A nanobody against the DUF3887 domain-containing protein from Aquimarina

The target is a DUF3887 domain-containing protein from Aquimarina, possibly one domain of a longer chain.

Target sequence, numbered from its first residue: MKHTLILLFSTVLSMTITAQEADAYKKVTTSFTEHFNQQDAAAIFELYTPETQNDITKEGVAAFVKGCYSQFGKLTQTEFQNTSGKVHTYTATFEKASLSMELLLDDQDKIISIQFDQL

Starting nanobody, numbered sequentially along the chain: EVQLVESGGGLVQPGGSLRLSCAASGVIFFYSEMGWFRQAPGKGREFVATHPPVSSASRTNYADSVKGRFTISRDNAGNSVYLQMNSLRAEDTAVYYCLFRKINPFRPEENIDYWGQGTQVTVSS

Predicted starting complex, target first:
Amino acid sequence: MKHTLILLFSTVLSMTITAQEADAYKKVTTSFTEHFNQQDAAAIFELYTPETQNDITKEGVAAFVKGCYSQFGKLTQTEFQNTSGKVHTYTATFEKASLSMELLLDDQDKIISIQFDQL
Amino acid sequence: EVQLVESGGGLVQPGGSLRLSCAASGVIFFYSEMGWFRQAPGKGREFVATHPPVSSASRTNYADSVKGRFTISRDNAGNSVYLQMNSLRAEDTAVYYCLFRKINPFRPEENIDYWGQGTQVTVSS
Repeated sequence: MKHTLILLFSTVLSMTITAQEADAYKKVTTSFTEHFNQQDAAAIFELYTPETQNDITKEGVAAFVKGCYSQFGKLTQTEFQNTSGKVHTYTATFEKASLSMELLLDDQDKIISIQFDQL
Repeated sequence: EVQLVESGGGLVQPGGSLRLSCAASGVIFFYSEMGWFRQAPGKGREFVATHPPVSSASRTNYADSVKGRFTISRDNAGNSVYLQMNSLRAEDTAVYYCLFRKINPFRPEENIDYWGQGTQVTVSS
């Protein structure tokens, strides 16, 4: 009779803290994408916190949206990459370029800051 | 990266005018300042004027020595900043540098400054 050797593999669970996209951030990036592609700067302005709205203008957001759309075209995808604290980092794919996008929301799911950078 | 091309420097008489231009190319960071600094021979680089981020409600800022004589403006469609310099004086003689400051609102110590190569302004009779 052959001896059956049962090898128990101990999986050492290397605990990596896997960053997860918060649901609120997914909703905000979806809304931003829709409004950006419609060039609806007023709707984008309304995504910001009341505090940030005191520091920016609707006209300035309109210029930003128009400039970014002219430079890169439609925003076709936002792909979650990681977090650092509450800051979420995405790859934002436009028709003409892919950029890094950092997003920070407040406790009421309003945008404190959104920033694009080269990958 | 952001690349900056300056133009418009030259030799003028006291009381004259010049218009400096700076064109930014590459990926444009929309939470960014643009501005002008200058450096006279043997001195440190000094602030002249800034234009706030495109979306900002903040105002342009000027060094006290140039207020009322210099005007900064920004053309977001061309990603350009301009410095209209009027009533020029001998003390305005310097190399003028365009600044593009990418602001990291999460970690301000990680702001990235991009500089042009400079354009000479000489005010002399």

Every structure and every verdict on binding below is a computed prediction, and none has been tested at the bench.

The first candidate carries one replacement, p.Tyr31Phe, in the first binding loop (CDR1). In the starting design, Tyr31 lies against Gln115, on a strand of the target. The candidate is predicted to bind worse, so the starting design remains the working design. Phe31 has no reliably modelled placement. The change removes only a hydroxyl group, and the contacts do not explain why that should matter.

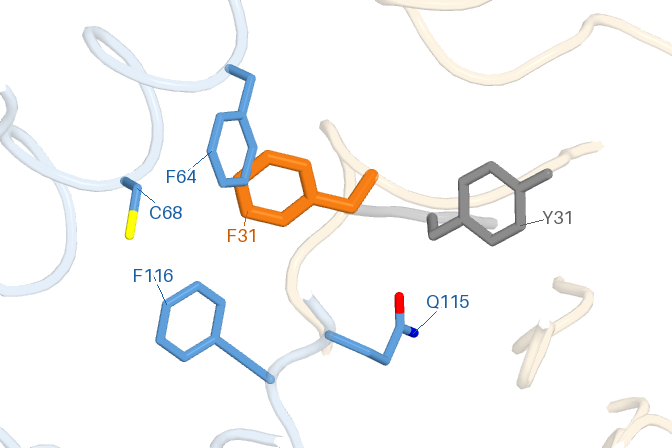
The binder's p.Tyr31Phe laid onto the earlier pose, with the old side chain in gray, the new one in orange and target residues Phe64, Cys68, Gln115 and Phe116 in blue. In every panel, a dashed line is a polar contact in that particular model; the text goes by what most predictions agree on, which may be fewer bonds.

The next candidate combines p.Phe29Asp in CDR1, p.Ser58Gly in the second loop (CDR2) and p.Phe106Pro in the third (CDR3). Phe29 lies against the target's Phe116 and Asp117, Ser58 only grazes Asp55, and Phe106 covers Val87, Glu102, Leu104 and Ser113. The predicted effect is negative, and the working design does not change. None of the three new residues is placed with confidence. One likely contributor is Asp29, which would bring a negative charge close to the target's own Asp117, but the three replacements cannot be separated.

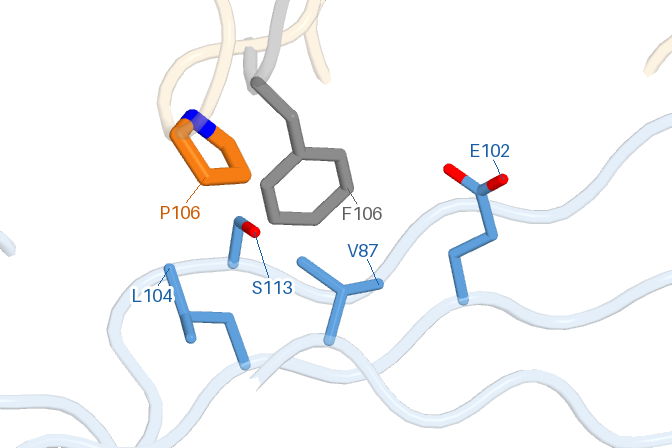
The binder's p.Phe106Pro beside target residues Val87, Glu102, Leu104 and Ser113.

Position 31 comes up again with p.Tyr31Met, made alone. The tyrosine being replaced still rests on the target's Gln115. This time the prediction is essentially level with the working design, which is kept. Met31 also covers Gln115, while the neighboring Phe29 loses its contact with Asp117. Methionine is long and flexible enough to stand in for the ring here, which probably explains the small difference.

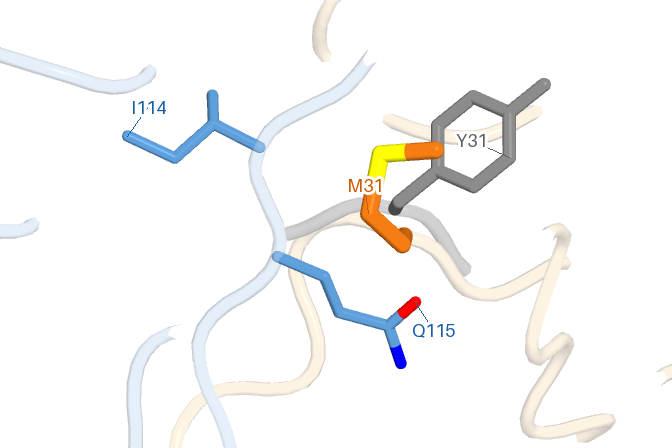
The binder's p.Tyr31Met beside target residues Ile114 and Gln115.

The following candidate makes p.Ser55Leu in CDR2. Ser55 packs against the target's Ile56, and its backbone pairs by hydrogen bond with the backbone of Thr57. The candidate is predicted to bind better and becomes the working design. Leu55 keeps the backbone pairing and the contact with Ile56, and adds Val61 and Phe64 on the adjoining helix. Since this replacement stands alone, the gain belongs to it, and the likely reason is that a greasy side chain suits a greasy patch better than a small polar one.

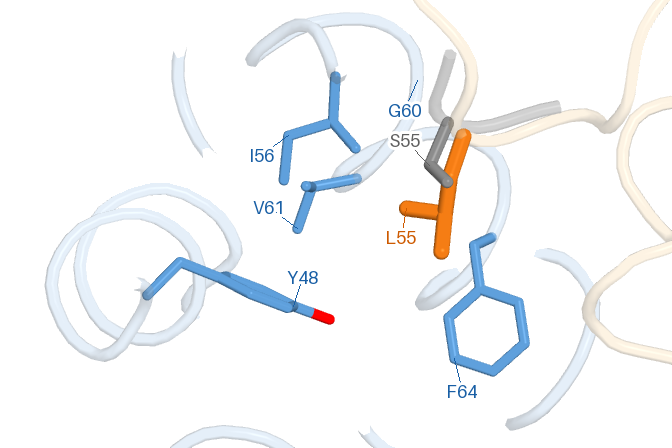
The binder's p.Ser55Leu beside target residues Tyr48, Ile56, Gly60, Val61 and Phe64.

In CDR1, p.Ile28Arg is tried by itself. In the working design, Ile28 packs against the target's Phe72, at the end of a helix. The predicted effect is strongly negative, and the working design stands. Arg28 has no dependable placement. A long, charged side chain is probably a poor neighbor for the aromatic Phe72, even with the acidic Asp117 in the area.

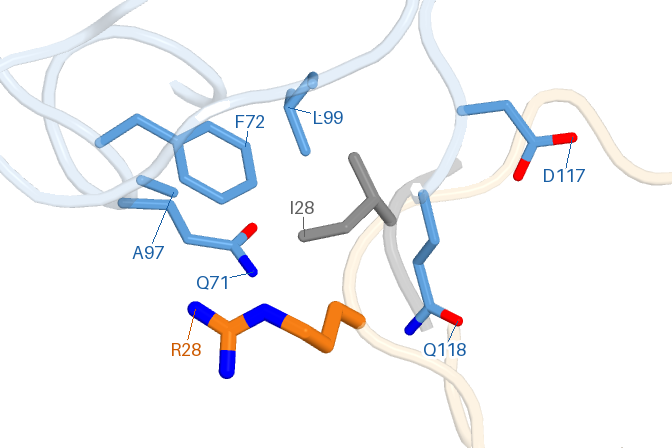
The binder's p.Ile28Arg beside target residues Gln71, Phe72, Ala97, Leu99, Asp117 and Gln118.

Another candidate brings back p.Tyr31Phe and joins it to p.Phe106Leu and p.Arg107Ser in CDR3. Tyr31 touches Gln115; Phe106 spreads over Val87, Glu102, Leu104, Ser113 and Gln115; Arg107 forms a salt bridge with the target's Glu102. Together they are predicted to bind worse, and the working design is retained. Phe31 now reaches Phe64, Ile114, Gln115 and Phe116, and both Ile28 and Phe30 gain contacts. Leu106, however, keeps only Val87 and adds Ser84, while Ser107 touches nothing steadily. The lost charge pairing with Glu102 may outweigh the gains, though no single replacement can be blamed.

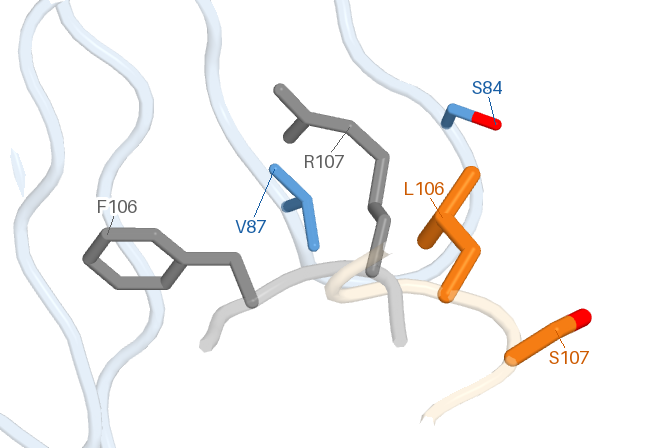
The binder's p.Phe106Leu and p.Arg107Ser, with the old binder laid onto the new pose, beside target residues Ser84 and Val87.

All three loops contribute to the next set: p.Phe30Met, p.Leu55Tyr and p.Arg107Tyr. Phe30 packs on the target's Phe64 and Phe116, Leu55 on Ile56, Val61 and Phe64, and Arg107 holds its salt bridge with Glu102. The candidate is predicted to bind far worse and is set aside. None of the new side chains has a trustworthy position. Tyrosine cannot replace arginine's positive charge opposite Glu102, which may be part of the loss; the shares of the other two are unknown.

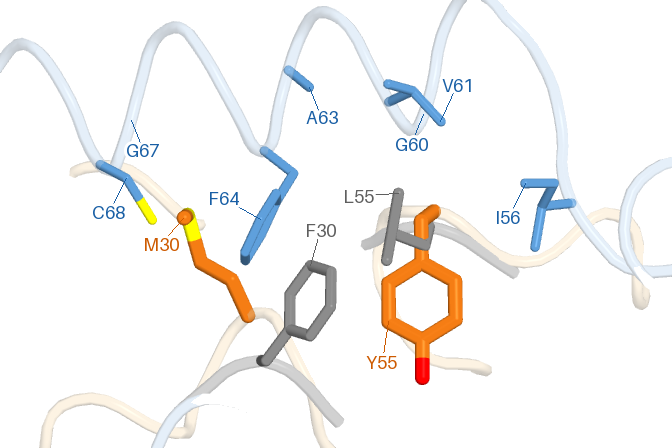
The binder's p.Leu55Tyr and p.Phe30Met beside target residues Ile56, Gly60, Val61, Ala63, Phe64, Gly67 and Cys68.

The working design, still carrying Leu55, next receives p.Leu55Ile, p.Pro105Arg and p.Phe106Leu. Leu55 has the contacts just described, Pro105 rests on Gln115, and Phe106 covers its broad patch around Val87 and Leu104. The prediction improves, and all three replacements are carried forward. Ile55 packs on Ile56, Gly60 and Val61 and keeps the backbone pairing with Thr57. Arg105 forms a salt bridge with the target's Asp55, and its backbone hydrogen-bonds Gln115. Leu106 holds on to Val87, Leu104 and Ser113. The new opposite-charge pair is a plausible source of the gain, but the credit is shared.

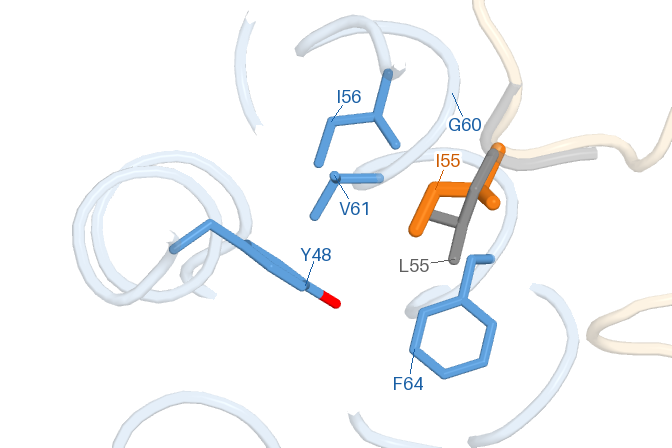
The binder's p.Leu55Ile beside target residues Tyr48, Ile56, Gly60, Val61 and Phe64.

The next combination is p.Tyr31Phe, p.Ile55Val and p.Ala57Ser. Tyr31 now only grazes Gln115, Ile55 sits on Ile56, Gly60 and Val61, and Ala57 packs on Asp55 and Ile56 while its backbone pairs with that of Asp55. This candidate is predicted to bind worse, so the working design is unchanged. Phe31 has no steady contact. Val55 exchanges Val61 for Phe64, and Ser57 keeps the contacts of Ala57 while its side chain adds hydrogen bonds to the backbone of Asn54 and Asp55. Lys102 also gains packing on Asp117. The contacts offer no clear account of the decline.

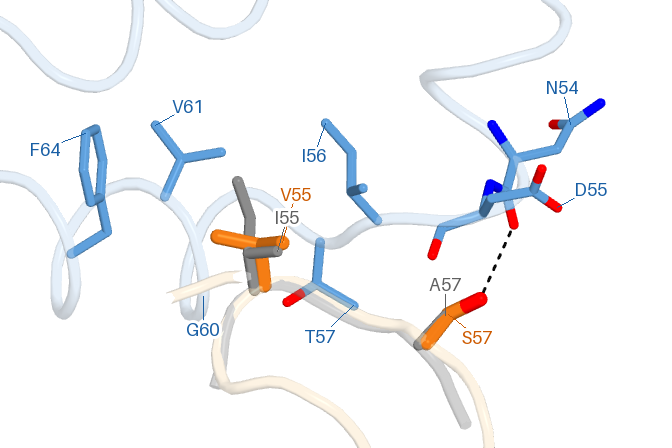
The binder's p.Ile55Val and p.Ala57Ser beside target residues Asn54, Asp55, Ile56, Thr57, Gly60, Val61 and Phe64.

p.Ala57Ser returns with p.Ile55Met and p.Leu106Phe. The residues they replace have the contacts already given: Ile55 on Ile56, Gly60 and Val61; Ala57 on Asp55 and Ile56; Leu106 on Val87, Leu104 and Ser113. The predicted effect is positive, and the trio enters the working design. Met55 adds Tyr48 and Phe64 to what isoleucine touched, Ser57 again hydrogen-bonds the backbone of Asn54 and Asp55, and Phe106 regains Glu102 and Gln115 and reaches Leu103. Longer and larger nonpolar side chains probably help by covering more surface, though the serine may contribute too.

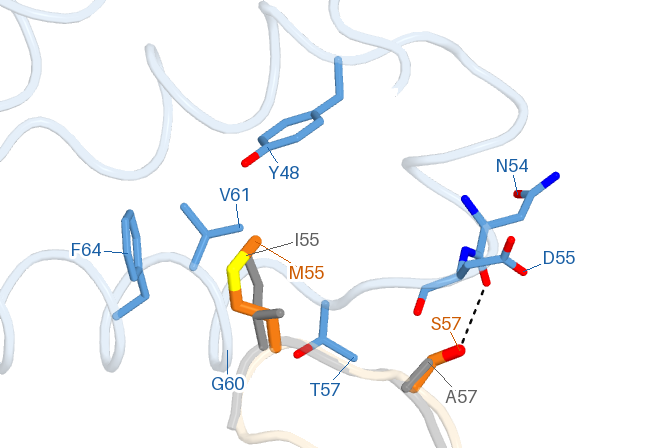
The binder's p.Ile55Met and p.Ala57Ser beside target residues Tyr48, Asn54, Asp55, Thr57, Gly60, Val61 and Phe64.

Next come p.Phe30Trp, p.Met55Pro and p.Ser56Arg. Phe30 packs on Phe64 and Cys68, Met55 has its wide nonpolar footprint, and Ser56 just brushes Asp55, Ile56 and Thr57. The set is predicted to bind worse and goes no further. Several contacts do appear: Trp30 reaches Tyr48, Phe64, Ile114 and Phe116 and its side chain hydrogen-bonds the backbone of Ile114, while Arg56 forms a salt bridge with Asp55. Against that, Pro55 loses Tyr48 and Phe64, and Ser57 loses its packing on Asp55 and Ile56. The shorter proline may cost more than the additions return, but this cannot be isolated.

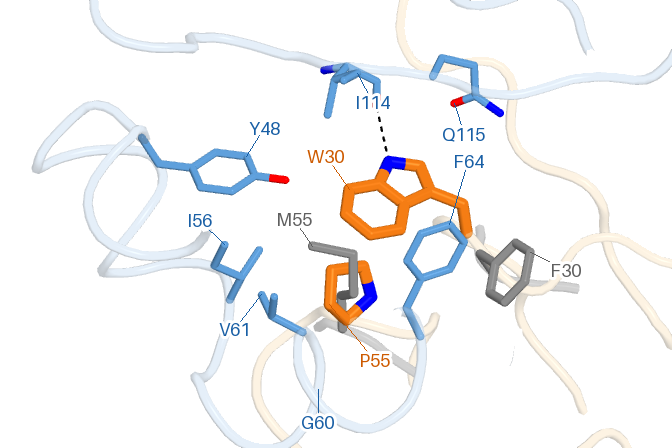
The binder's p.Met55Pro and p.Phe30Trp beside target residues Tyr48, Ile56, Gly60, Val61, Phe64, Ile114 and Gln115.

p.Arg107Phe tests one CDR3 position alone, where the arginine holds its salt bridge with the target's Glu102. It is predicted to bind far worse, and the working design keeps Arg107. Phe107 finds no steady contact, and Phe106 beside it loses Leu103 and Gln115. Small gains by Val27, Ile28 and Lys102 do not make up for this. In this pose, the likely cause is the loss of a positive charge facing an acidic residue.

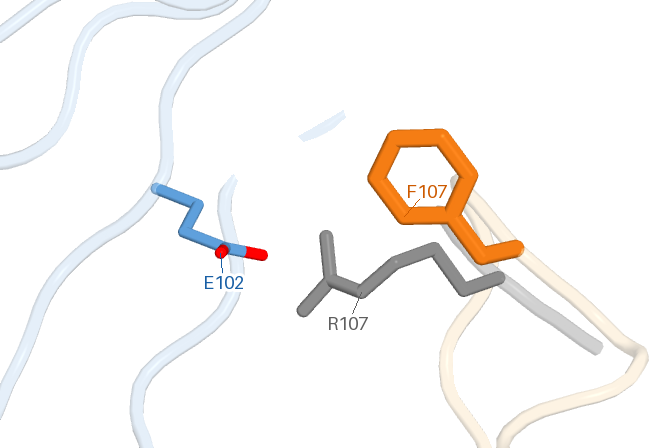
The binder's p.Arg107Phe beside target residue Glu102.

Two positions earlier, p.Arg105Lys is also made alone. Arg105 now hydrogen-bonds the backbone of Ile114 through its side chain, and Gln115 through its own backbone. The predicted result is about equal, so the arginine stays. Lys105 keeps the backbone bond to Gln115 but not the side-chain bond to Ile114, and Ile103 gains a backbone bond to Gln115. Both side chains are long and positively charged, which fits the near tie.

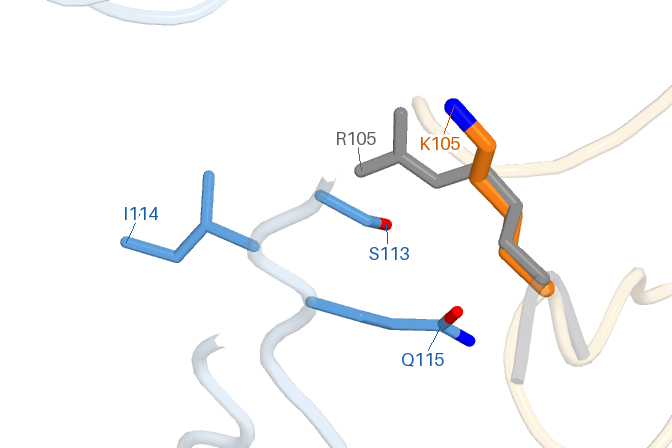
The binder's p.Arg105Lys beside target residues Ser113, Ile114 and Gln115.

A further candidate joins p.Met55Phe, p.Phe106Gly and p.Arg107Ser. Met55 packs on Tyr48, Ile56, Gly60, Val61 and Phe64, Phe106 covers the patch around Val87 and Leu104, and Arg107 pairs with Glu102. The prediction falls sharply, and the working design is left alone. No new residue is confidently placed. Glycine strips away the whole aromatic side chain and serine removes the charge, so both may contribute; the effect of Phe55 cannot be told apart.

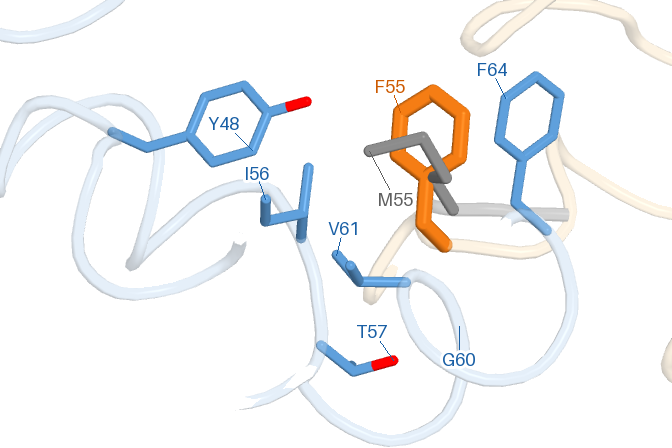
The binder's p.Met55Phe beside target residues Tyr48, Ile56, Thr57, Gly60, Val61 and Phe64.

p.Phe106Arg is then made by itself, on the same broad Phe106 footprint. It is predicted to bind far worse and is not adopted. Arg106 keeps Val87 and forms a salt bridge with Glu102, but Arg107 loses its own bridge to that residue. Tyr31 and Val54 gain contacts elsewhere. The exchange probably gives up nonpolar cover without adding a net charge pairing.

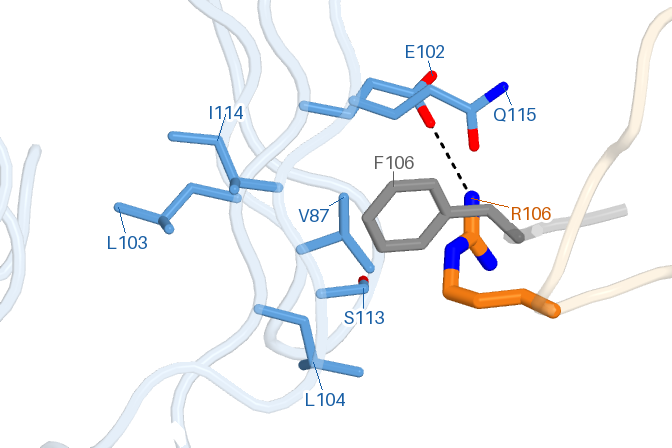
The binder's p.Phe106Arg beside target residues Val87, Glu102, Leu103, Leu104, Ser113, Ile114 and Gln115.

Another candidate combines p.Ile28Gly, p.Phe106Tyr and p.Arg107His. Ile28 packs on Phe72, Leu99 and Asp117, Phe106 covers its usual patch, and Arg107 pairs with Glu102. The candidate is predicted to bind better, and it becomes the working design. The whole binder shifts on the target. Gly28 and His107 make no steady contact, Tyr106 only skims Ile112, and the links from Lys102 to Asp117 and from the Arg105 backbone to Gln115 disappear. Val27 instead gains Phe72, Phe116 and Asp117. The small glycine may leave room for Val27, but the gain belongs to the set and its new pose.

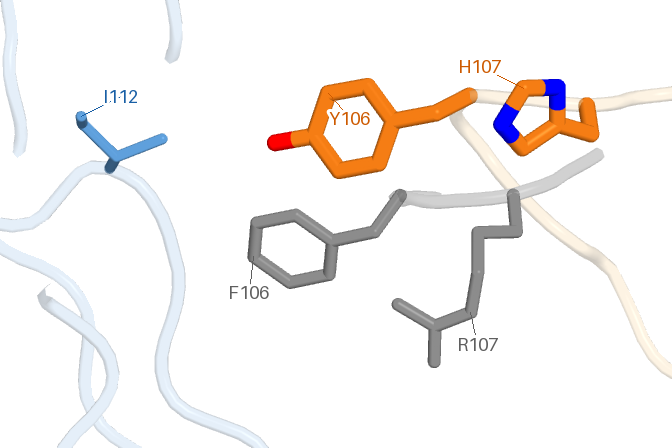
The binder's p.Phe106Tyr and p.Arg107His, with the old binder laid onto the new pose, beside target residue Ile112.

This last working design is the best overall, and it is predicted to bind far better than the starting nanobody. It differs by Gly28, Met55, Ser57, Arg105, Tyr106 and His107.

Final nanobody: EVQLVESGGGLVQPGGSLRLSCAASGVGFFYSEMGWFRQAPGKGREFVATHPPVMSSSRTNYADSVKGRFTISRDNAGNSVYLQMNSLRAEDTAVYYCLFRKINRYHPEENIDYWGQGTQVTVSS

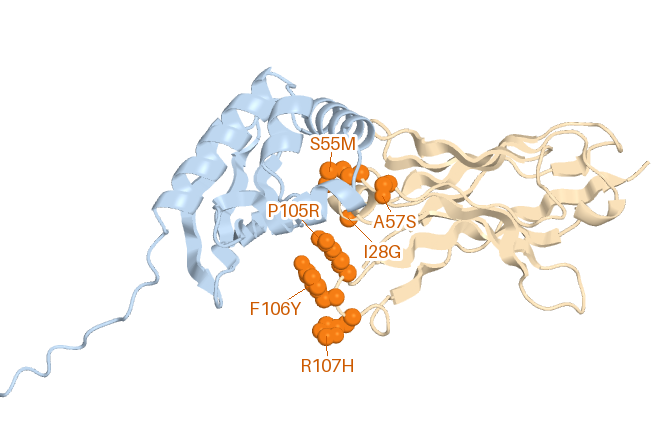
The whole final complex, with the target in pale blue, the binder in pale orange and the side chains that differ from the start as orange spheres.

In the final model, CDR1 and CDR2 carry the interface. The predictions most clearly favor a nonpolar side chain at position 55, facing Ile56, Gly60, Val61 and Phe64: leucine beats serine on its own, and methionine is in the best design. Proline and the aromatics appear there only in sets that do worse, so they are cautions rather than proven faults. Position 57 suits a small residue, and serine adds hydrogen bonds to the backbone of Asn54 and Asp55, although it appears in one weaker set as well as in better ones.

In CDR1, Val27 and Phe30 supply nonpolar contact with the target's Phe72, Phe116 and Phe64. Tyrosine is the safer choice at 31: methionine comes out about equal, while phenylalanine is worse alone and in every set that includes it. Position 28 does not need a large side chain in the final pose, and arginine there is strongly disfavored. Acidic residues near Asp117 are best avoided, though the one example came with other changes.

CDR3 depends on the pose. While it lies near Glu102, the predictions favor Arg107 and a nonpolar residue at 106, and arginine at 106 is a poor trade. After the shift, tyrosine and histidine are accepted there with little direct contact. A positive charge at 105 is tolerated as either arginine or lysine, but its own benefit was never isolated.